Substitutions in a nanobody against an Rv3651-like N-terminal domain-containing protein

An arginine in a surface loop of the target stands out at this site, since the starting nanobody meets it with both salt bridges and a backbone hydrogen bond. The target is an Rv3651-like N-terminal domain-containing protein from Actinomycetes, and the sequence shown may be one domain of it. All structures and binding changes described here come from a model's predictions for each variant, not from measurement.

Target sequence: MPEPVVLQKLLTGAVAAAIVEAGSDHVGGYVTLASEVASLRTPRQLLAAYGVDGAPEFADVVRFEQPRLATLARPGPAERPWQTFPSGFLLGDSLARVWVMGRTRYSYGAEYWRIRADGEQKCLSNYAGVARGWAGARQWRPPSPIVGTMARWRGGEFFADVRADLVLLSAITGDGPSGFEQVRPGAWVSTVPASECEIFERVFTAEVDGVPVRLLRRSASQARVLLLSDDPAEAEGIGATLVEPGVYEAIVETSRLANTQGVENQLTGAAE

Starting nanobody (VHH, 112 residues): EVQLVESGGGLVQAGGSLRLSCVASGIALDSEYVAWYRQPPGNERDWVATITDDGTFYADSVKGRFTVSRDNAKNTLYLQMNSLEPEDTATYYCWDDLHEIWGQGTLVTVSS

Computed backbone of the complex, before any changes:
Amino acid sequence: MPEPVVLQKLLTGAVAAAIVEAGSDHVGGYVTLASEVASLRTPRQLLAAYGVDGAPEFADVVRFEQPRLATLARPGPAERPWQTFPSGFLLGDSLARVWVMGRTRYSYGAEYWRIRADGEQKCLSNYAGVARGWAGARQWRPPSPIVGTMARWRGGEFFADVRADLVLLSAITGDGPSGFEQVRPGAWVSTVPASECEIFERVFTAEVDGVPVRLLRRSASQARVLLLSDDPAEAEGIGATLVEPGVYEAIVETSRLANTQGVENQLTGAAE
Amino acid sequence: EVQLVESGGGLVQAGGSLRLSCVASGIALDSEYVAWYRQPPGNERDWVATITDDGTFYADSVKGRFTVSRDNAKNTLYLQMNSLEPEDTATYYCWDDLHEIWGQGTLVTVSS
Repeated sequence: MPEPVVLQKLLTGAVAAAIVEAGSDHVGGYVTLASEVASLRTPRQLLAAYGVDGAPEFADVVRFEQPRLATLARPGPAERPWQTFPSGFLLGDSLARVWVMGRTRYSYGAEYWRIRADGEQKCLSNYAGVARGWAGARQWRPPSPIVGTMARWRGGEFFADVRADLVLLSAITGDGPSGFEQVRPGAWVSTVPASECEIFERVFTAEVDGVPVRLLRRSASQARVLLLSDDPAEAEGIGATLVEPGVYEAIVETSRLANTQGVENQLTGAAE
Repeated sequence: EVQLVESGGGLVQAGGSLRLSCVASGIALDSEYVAWYRQPPGNERDWVATITDDGTFYADSVKGRFTVSRDNAKNTLYLQMNSLEPEDTATYYCWDDLHEIWGQGTLVTVSS
């Protein structure tokens, strides 16, 4: 079986707060392969790779295995912080590539690291799956069933954290399924063989005034949507705001969603 | 203006009851997850209760004594607090998950 790809995501202050204060396990946008950027050891070096001036006292990153169903694409031409290459930056004679990852959940075992100006790195948290969340976060944010890996197991649907040949199933419900362990009020877990699961991700897309979007969370009257491009003019046209470099989100009335389509992306080739 | 405004706090004797309200303006309070949190004096914010489309969840310390509910027509989240104890003293906040916003808080003081 192929060796897992480990990604590194440089966090803005807002994304860092979403993890440590709000307990968010959603991830997407710009990432790099951790192996290709291992020489970036200080906040200045990390920011400079994205064409950003500064030498802050610290920079925060998450290092995580690429989620099995997450796809990586090359960045579009707009709104990049770097100037030398449209799809990356030079480290000596080698190109370190920047990818755009579709919105999903962090993989189990994701690590939150703080890197200080003197090069010291400290792991501040790790992600223990949907139900347990980020270690030490001030909140636990409940998952969205339309973002991240899900599993069907014995006729039920569950949130899923894939761990090699095992799946950690999570149920968010008042009364837990038979055989599940409660790990917090309303959250229950069970570990099962991956071979017993149909593993998938459910993705909904739509249009807002003709602009393609992906749904992230929703209510009866409103939805949080992700702009599928990085075009600032399209973002302005639908009232989307920049939530991190290259990522625009909006809250829209559900009546503004047109041509809503749902797909299930299946994990194929689960055998090693 | 988008905001959540809590009300109904005050001073109450142990064993008493209070009903807190959180009224949303500028947004609909019909998110999949809407919650109450509380911050005791000098302490970190603690989760109290969550209401979802499919049910309610409570912290162990308040289960059986507190009830969360919402009225989407009035755009309001409620927290009915019964059998209040001095350790329930805190500023109570509502949280809307879809919009990722907090209310301003309402102080509850439970005297012995």

Residues are numbered sequentially along each chain, not by an antibody scheme. The arginine is the target's R141, which pairs with D97 and E100 in the binder's CDR3. Beside them, the binder's L98 and H99 lie against target strands carrying Q222 and I251. In CDR1, D30 hydrogen bonds to the target's S219 and S221, and Y33 rests on its P142. F57 in CDR2 covers the target loops around G174 and G186, while framework residues reach the target's R138, Q139 and P185. Each round makes a substitution in the binder and compares the variant with the running best.

Round 1. For the Y58->M variant, the predicted verdict is an improved binder. This CDR2 position only grazes the target's P185, whether it holds tyrosine or methionine. The visible change is next door, where the binder's F57 gains contact with the target's I172. A flexible side chain at 58 may let that ring settle better, although the link is an inference. M58 is carried forward.

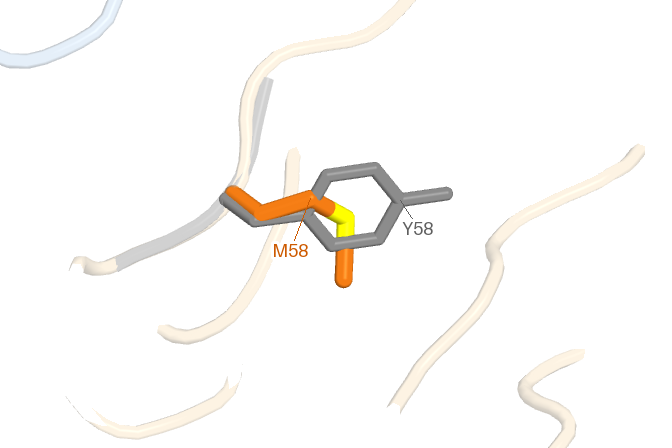
Close-up of Y58->M, with the old side chain in gray and the new one in orange; target residues, blue in these close-ups, are too distant to be drawn here. Each close-up shows one of several predicted models, with close polar atoms joined by dashes; the description keeps to bonds found in a majority of the models.

Round 2. What L98->D does to predicted binding is weaken it greatly. In CDR3, L98 lies against the target's R217, Q222, R224 and I251, and its backbone hydrogen bonds to R224. With aspartate, the model cannot place the binder with confidence, so there are no new contacts to compare. An acid might seem suited to the nearby arginines, but this spot probably calls for a nonpolar group against I251 and the hydrocarbon stems of the polar side chains. L98 stays.

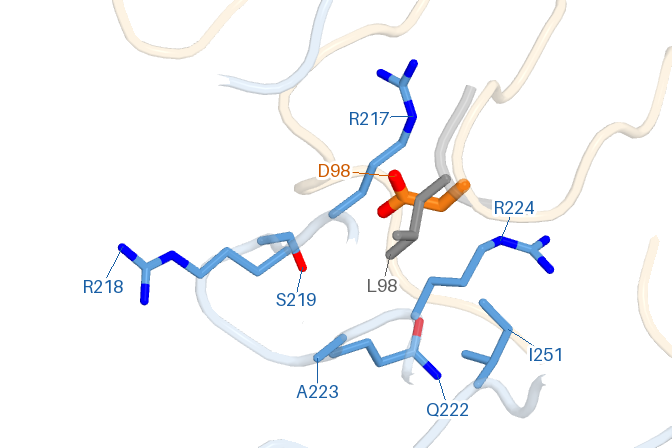
L98->D, with the variant laid onto the earlier design's pose, among target residues including R217, Q222, R224 and I251.

Round 3. The expected outcome of D97->G for engagement of the target is a large loss. The binder's D97 forms salt bridges with the target's R141 and R217 and a backbone hydrogen bond to R141, linking CDR3 to both a loop and a strand. The glycine variant yields no reliable bound arrangement. Losing the carboxylate between these arginines is the likely cause, and the flexibility of glycine may also loosen CDR3. D97 is retained.

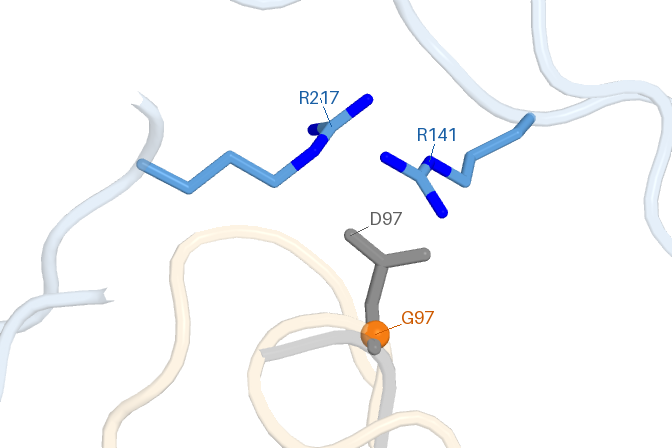
D97->G beside the target's R141 and R217.

Round 4. Set against the running best, the G55->S variant is predicted to bind more tightly. Glycine at this CDR2 position makes no consistent contact with the target, whereas serine hydrogen bonds to the backbone of the target's G174. Because G174 has no side chain, its backbone is readily approached, and a short hydroxyl group appears to reach it while adding little bulk. S55 joins M58 in the running best.

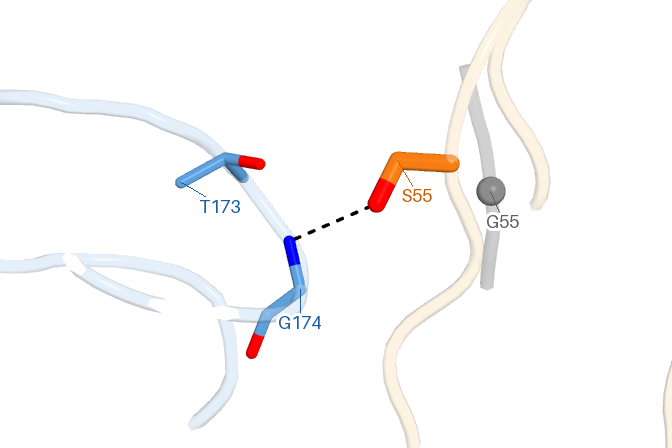
G55->S next to the target's T173 and G174.

Round 5. Under Y33->W, the modelled interface becomes much weaker. The binder's Y33 rests on the target's P142 and, in the running best, hydrogen bonds to the backbone of P143. Tryptophan keeps the P142 contact and reaches the target's I172, but it lacks that bond. Elsewhere, the binder's Y37 gains a hydrogen bond to the target's Q139, and L98 loses contact with the target's A223. The added ring surface apparently cannot make up for a well-placed hydroxyl, and Y33 is kept.

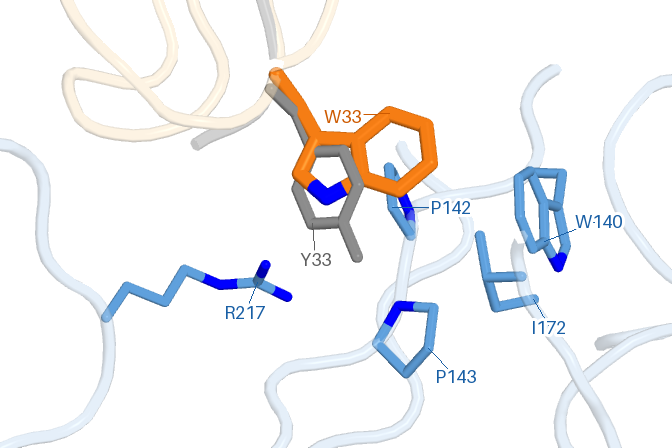
Y33->W with the target's W140, P142, P143, I172 and R217.

Round 6. For the F57->S variant, the computed verdict is a severely impaired binder. The phenyl ring of F57 spans the target's I172, T173, P185 and G186, bridging neighboring loops. Serine only brushes G174 and G186, and the hydrogen bond from the binder's Y33 to the target's P143 also disappears. A small polar side chain probably leaves this largely nonpolar patch uncovered. The running best is unchanged.

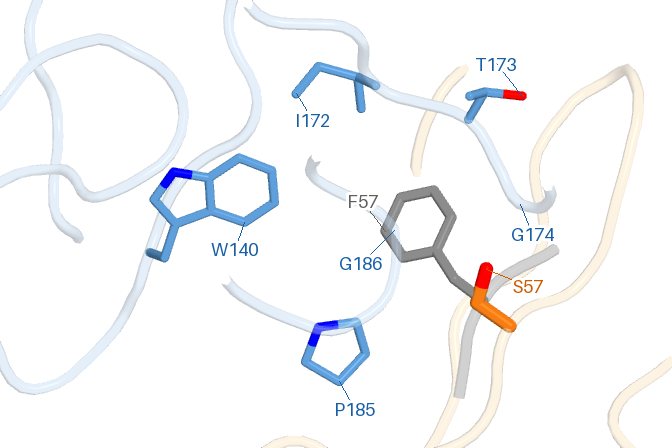
F57->S at the target surface that includes I172, T173, G174, P185 and G186.

Round 7. What E32->Y does to binding, by prediction, is strengthen it. Both glutamate and tyrosine at this CDR1 position make only slight contact with the target's R218, so the direct contacts do not explain the gain. The differences lie elsewhere: the binder's E44 comes to lie against the target's R138, and the backbone of the binder's R45 gains a hydrogen bond to the same arginine. L98 exchanges side-chain contact with the target's R224 for contact with R218. These changes suggest a small resettling of the whole nanobody. Y32 is carried forward with S55 and M58.

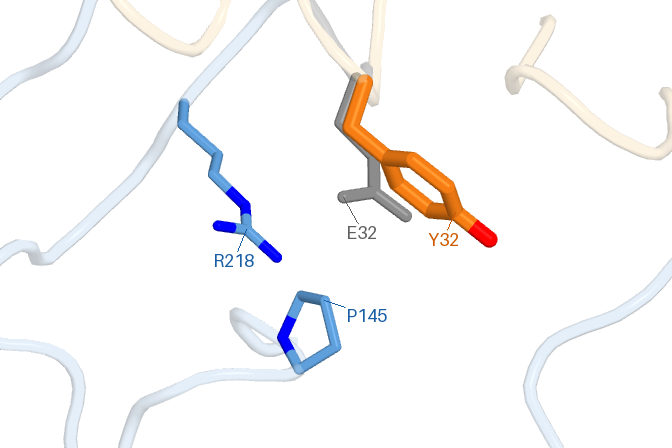
E32->Y near the target's P145 and R218.

Round 8. The predicted outcome of Y33->D for engagement of the target is a heavy loss. Tyrosine supplies a ring against the target's P142 and a hydrogen bond to the P143 backbone, and with aspartate the model finds no dependable placement for the binder. Aspartate has no ring and is probably too short to make the same bond. Together with round 5, this suggests that the position needs both the aromatic face and the hydroxyl. Y33 remains.

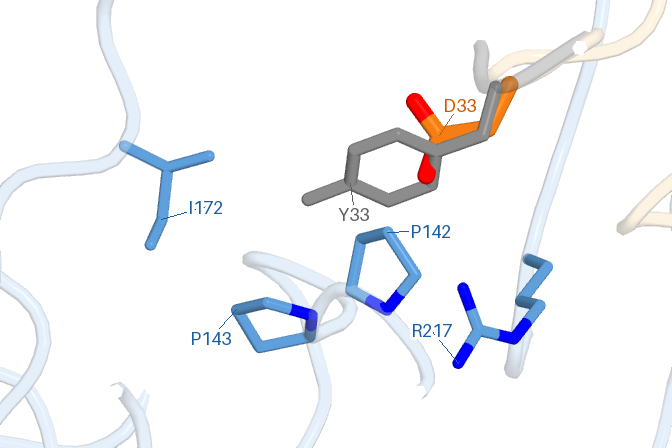
Y33->D with the target's P142, P143, I172 and R217.

Round 9. Compared with the running best, the S55->Q variant is expected to bind far more weakly. Glutamine preserves serine's hydrogen bond to the target's G174 backbone, and it also lies against and hydrogen bonds to T173. However, the binder's F57 gives up the target's P185 while gaining T173, and the backbone of the binder's R45 loses its bonds to the target's R138 and Q139. New contacts made by L98 and W102 do not compensate. The longer side chain may displace the binder, so that local gains cost contacts farther away. S55 is kept.

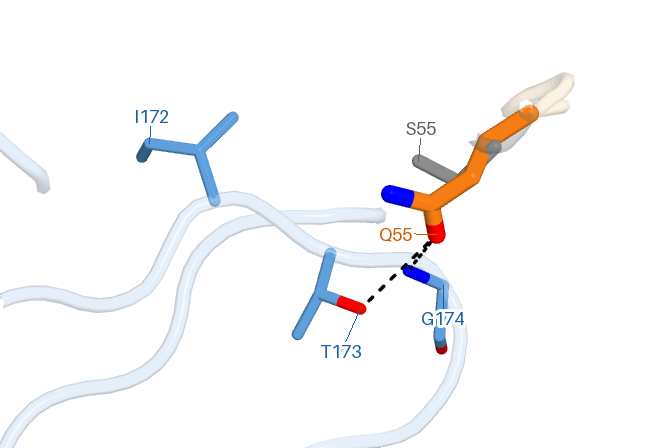
S55->Q beside the target's I172, T173 and G174.

Round 10. Under S55->D, the predicted interface becomes weaker. Aspartate also keeps the bond to the target's G174 backbone and presses against T173 and G174. Again, the binder's F57 trades P185 for T173. In CDR3, D97 gains closer contact with the target's R217, while L98 leaves R218 and I251 for R224. The hydrogen bond alone is therefore not sufficient, and even modest extra bulk seems to shift the fit. Serine stays.

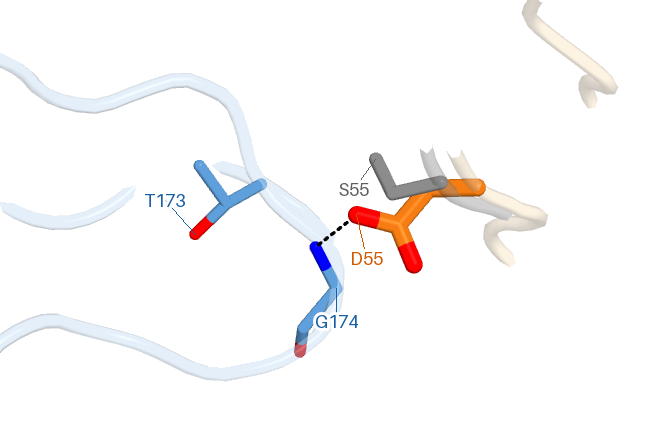
S55->D beside the target's T173 and G174.

Round 11. For the F57->Y variant, the modelled verdict is a greatly impaired binder. In the running best, F57 covers the target's I172, G174, P185 and G186. Tyrosine keeps the glycine contacts and adds T173, but loses the nonpolar I172 and P185. The binder's E44 and R45 also lose contacts with the target loop carrying R138 and Q139, although W102 gains contact with Q139. The added hydroxyl presumably stops the ring from seating as before. F57 is retained.

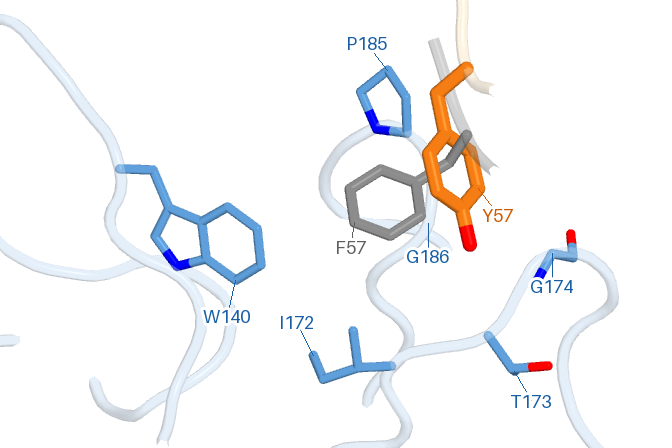
F57->Y among target residues including I172, T173, G174, P185 and G186.

Round 12. What F57->G does to computed binding is weaken it sharply. Of the patch that the ring covers, glycine retains only a faint contact with the target's G174. The binder's Y33 loses its bond to P143 and R45 its bonds to R138 and Q139, while W102 gains contact with Q139. Serine, tyrosine and glycine all forfeit the target's I172 and P185, which suggests that covering these residues is the main job of position 57. Phenylalanine stays.

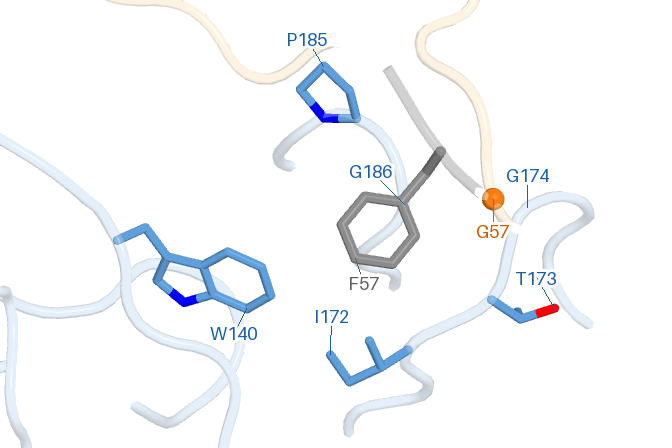
F57->G at the target's W140, I172, T173, G174, P185 and G186.

Round 13. The modelled outcome of W95->L for engagement of the target is a large loss. W95, at the base of CDR3, has no persistent contact with the target, and leucine merely skims the target's Q139. Elsewhere, the binder's R45 loses its bonds to R138 and Q139 and D30 fits less closely against S219, while F57, L98 and W102 gain contacts. The direct contacts do not account for the result, and the tryptophan may instead support the shape of CDR3 from within the binder. W95 is kept.

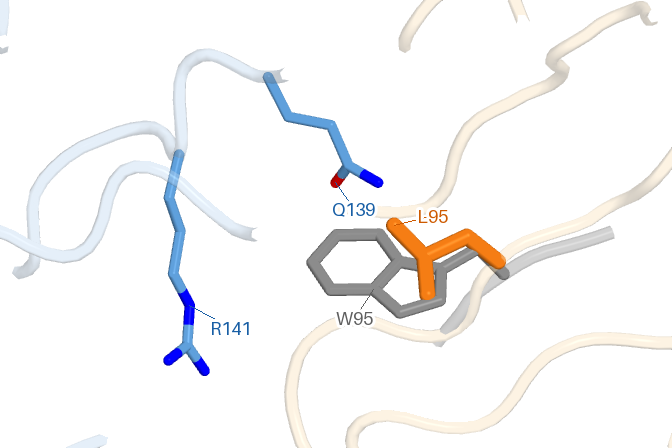
W95->L near the target's Q139 and R141.

Round 14. Tried again, now with Y32 present, the Y33->W variant is predicted to bind much more weakly than the running best. As before, tryptophan contacts the target's P142 and I172 but loses the bond to P143. This time the binder's S55 also loses its bond to G174, and R45 its bonds to R138 and Q139, despite added contacts from F57, L98 and W102. The agreement between the backgrounds supports a preference for tyrosine, which remains.

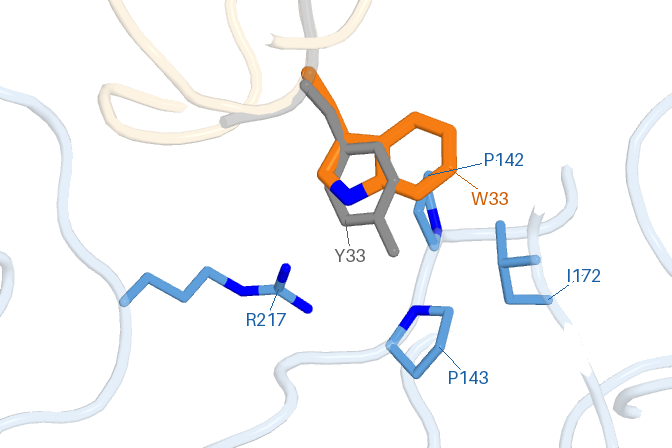
Y33->W beside the target's P142, P143, I172 and R217.

Round 15. Under S55->Y, the interface is expected to become weaker. Tyrosine lies against the target's T173 and G174 but lacks serine's hydrogen bond to the G174 backbone. The binder's L98 again leaves the target's R218 and I251 for R224. All the larger residues tried here contact T173 and fare worse than serine, so the position appears to favor a side chain that bonds to G174 without crowding the loop. S55 is retained.

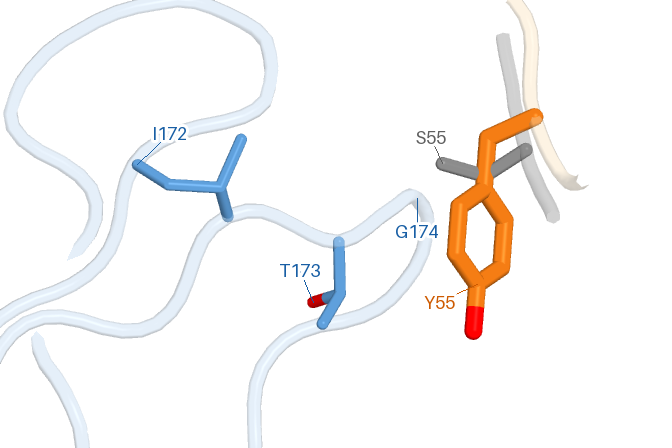
S55->Y with the target's I172, T173 and G174.

Round 16. For the S31->N variant, the predicted verdict is a strongly impaired binder. Serine at this CDR1 position lightly touches the target's S219, and asparagine lightly touches both R218 and S219. The only other change is that the binder's L98 moves from R218 to R224. Such small differences do not explain so large a loss. S31 stays.

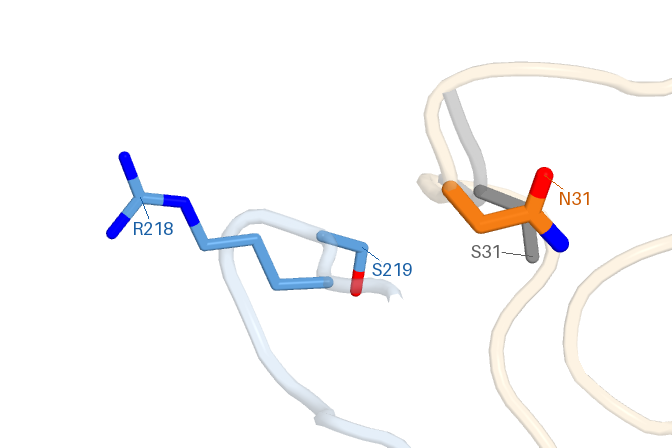
S31->N near the target's R218 and S219.

The best design overall is the one from round 7, carrying E32->Y, G55->S and Y58->M. It is predicted to bind far better than the starting nanobody, and its interface is modelled with confidence.

Final sequence: EVQLVESGGGLVQAGGSLRLSCVASGIALDSYYVAWYRQPPGNERDWVATITDDSTFMADSVKGRFTVSRDNAKNTLYLQMNSLEPEDTATYYCWDDLHEIWGQGTLVTVSS

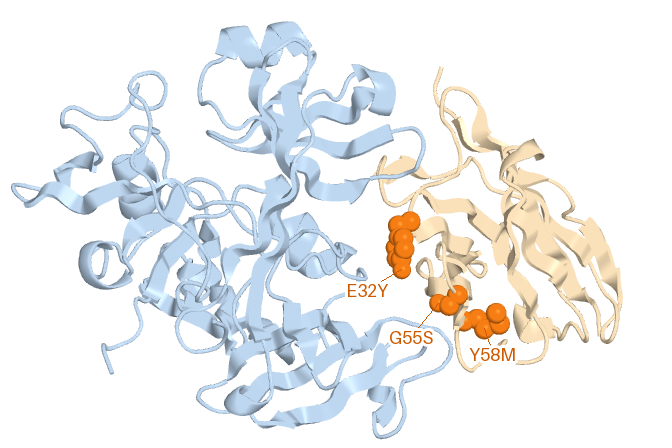
The whole final complex, with the target in pale blue, the binder in pale orange and the side chains that differ from the start as orange spheres.

For this target, the predictions favor a binder that combines an acidic CDR3 with closely fitted nonpolar side chains. Position 97 should carry an acid, as D97 does between the target's R141 and R217. Position 98 should be nonpolar, like the leucine lying against the target's R218, Q222, A223 and I251. Tyrosine is preferred at 33, with its ring on the target's P142 and a hydrogen bond to the P143 backbone, and phenylalanine at 57, covering the target's I172 and P185. Position 55 suits a small serine that reaches the target's G174 backbone. Y32, M58, S31 and W95 are also favored, though they make little or no direct contact.

Other contacts support the final model but are untested by substitution. The binder's E100 pairs with the target's R141 and R224, H99 hydrogen bonds to Q222, and D30 to S219 and S221. In the framework, E44, R45 and D46 engage the target's R138, Y37 meets Q139, and W47 rests on P185.

The predictions argue against removing the acid at 97 or adding one at 98 or 33, despite the many arginines on the target. They also disfavor a larger ring at 33, a smaller or hydroxylated side chain at 57, anything bulkier than serine at 55, leucine at 95 and asparagine at 31.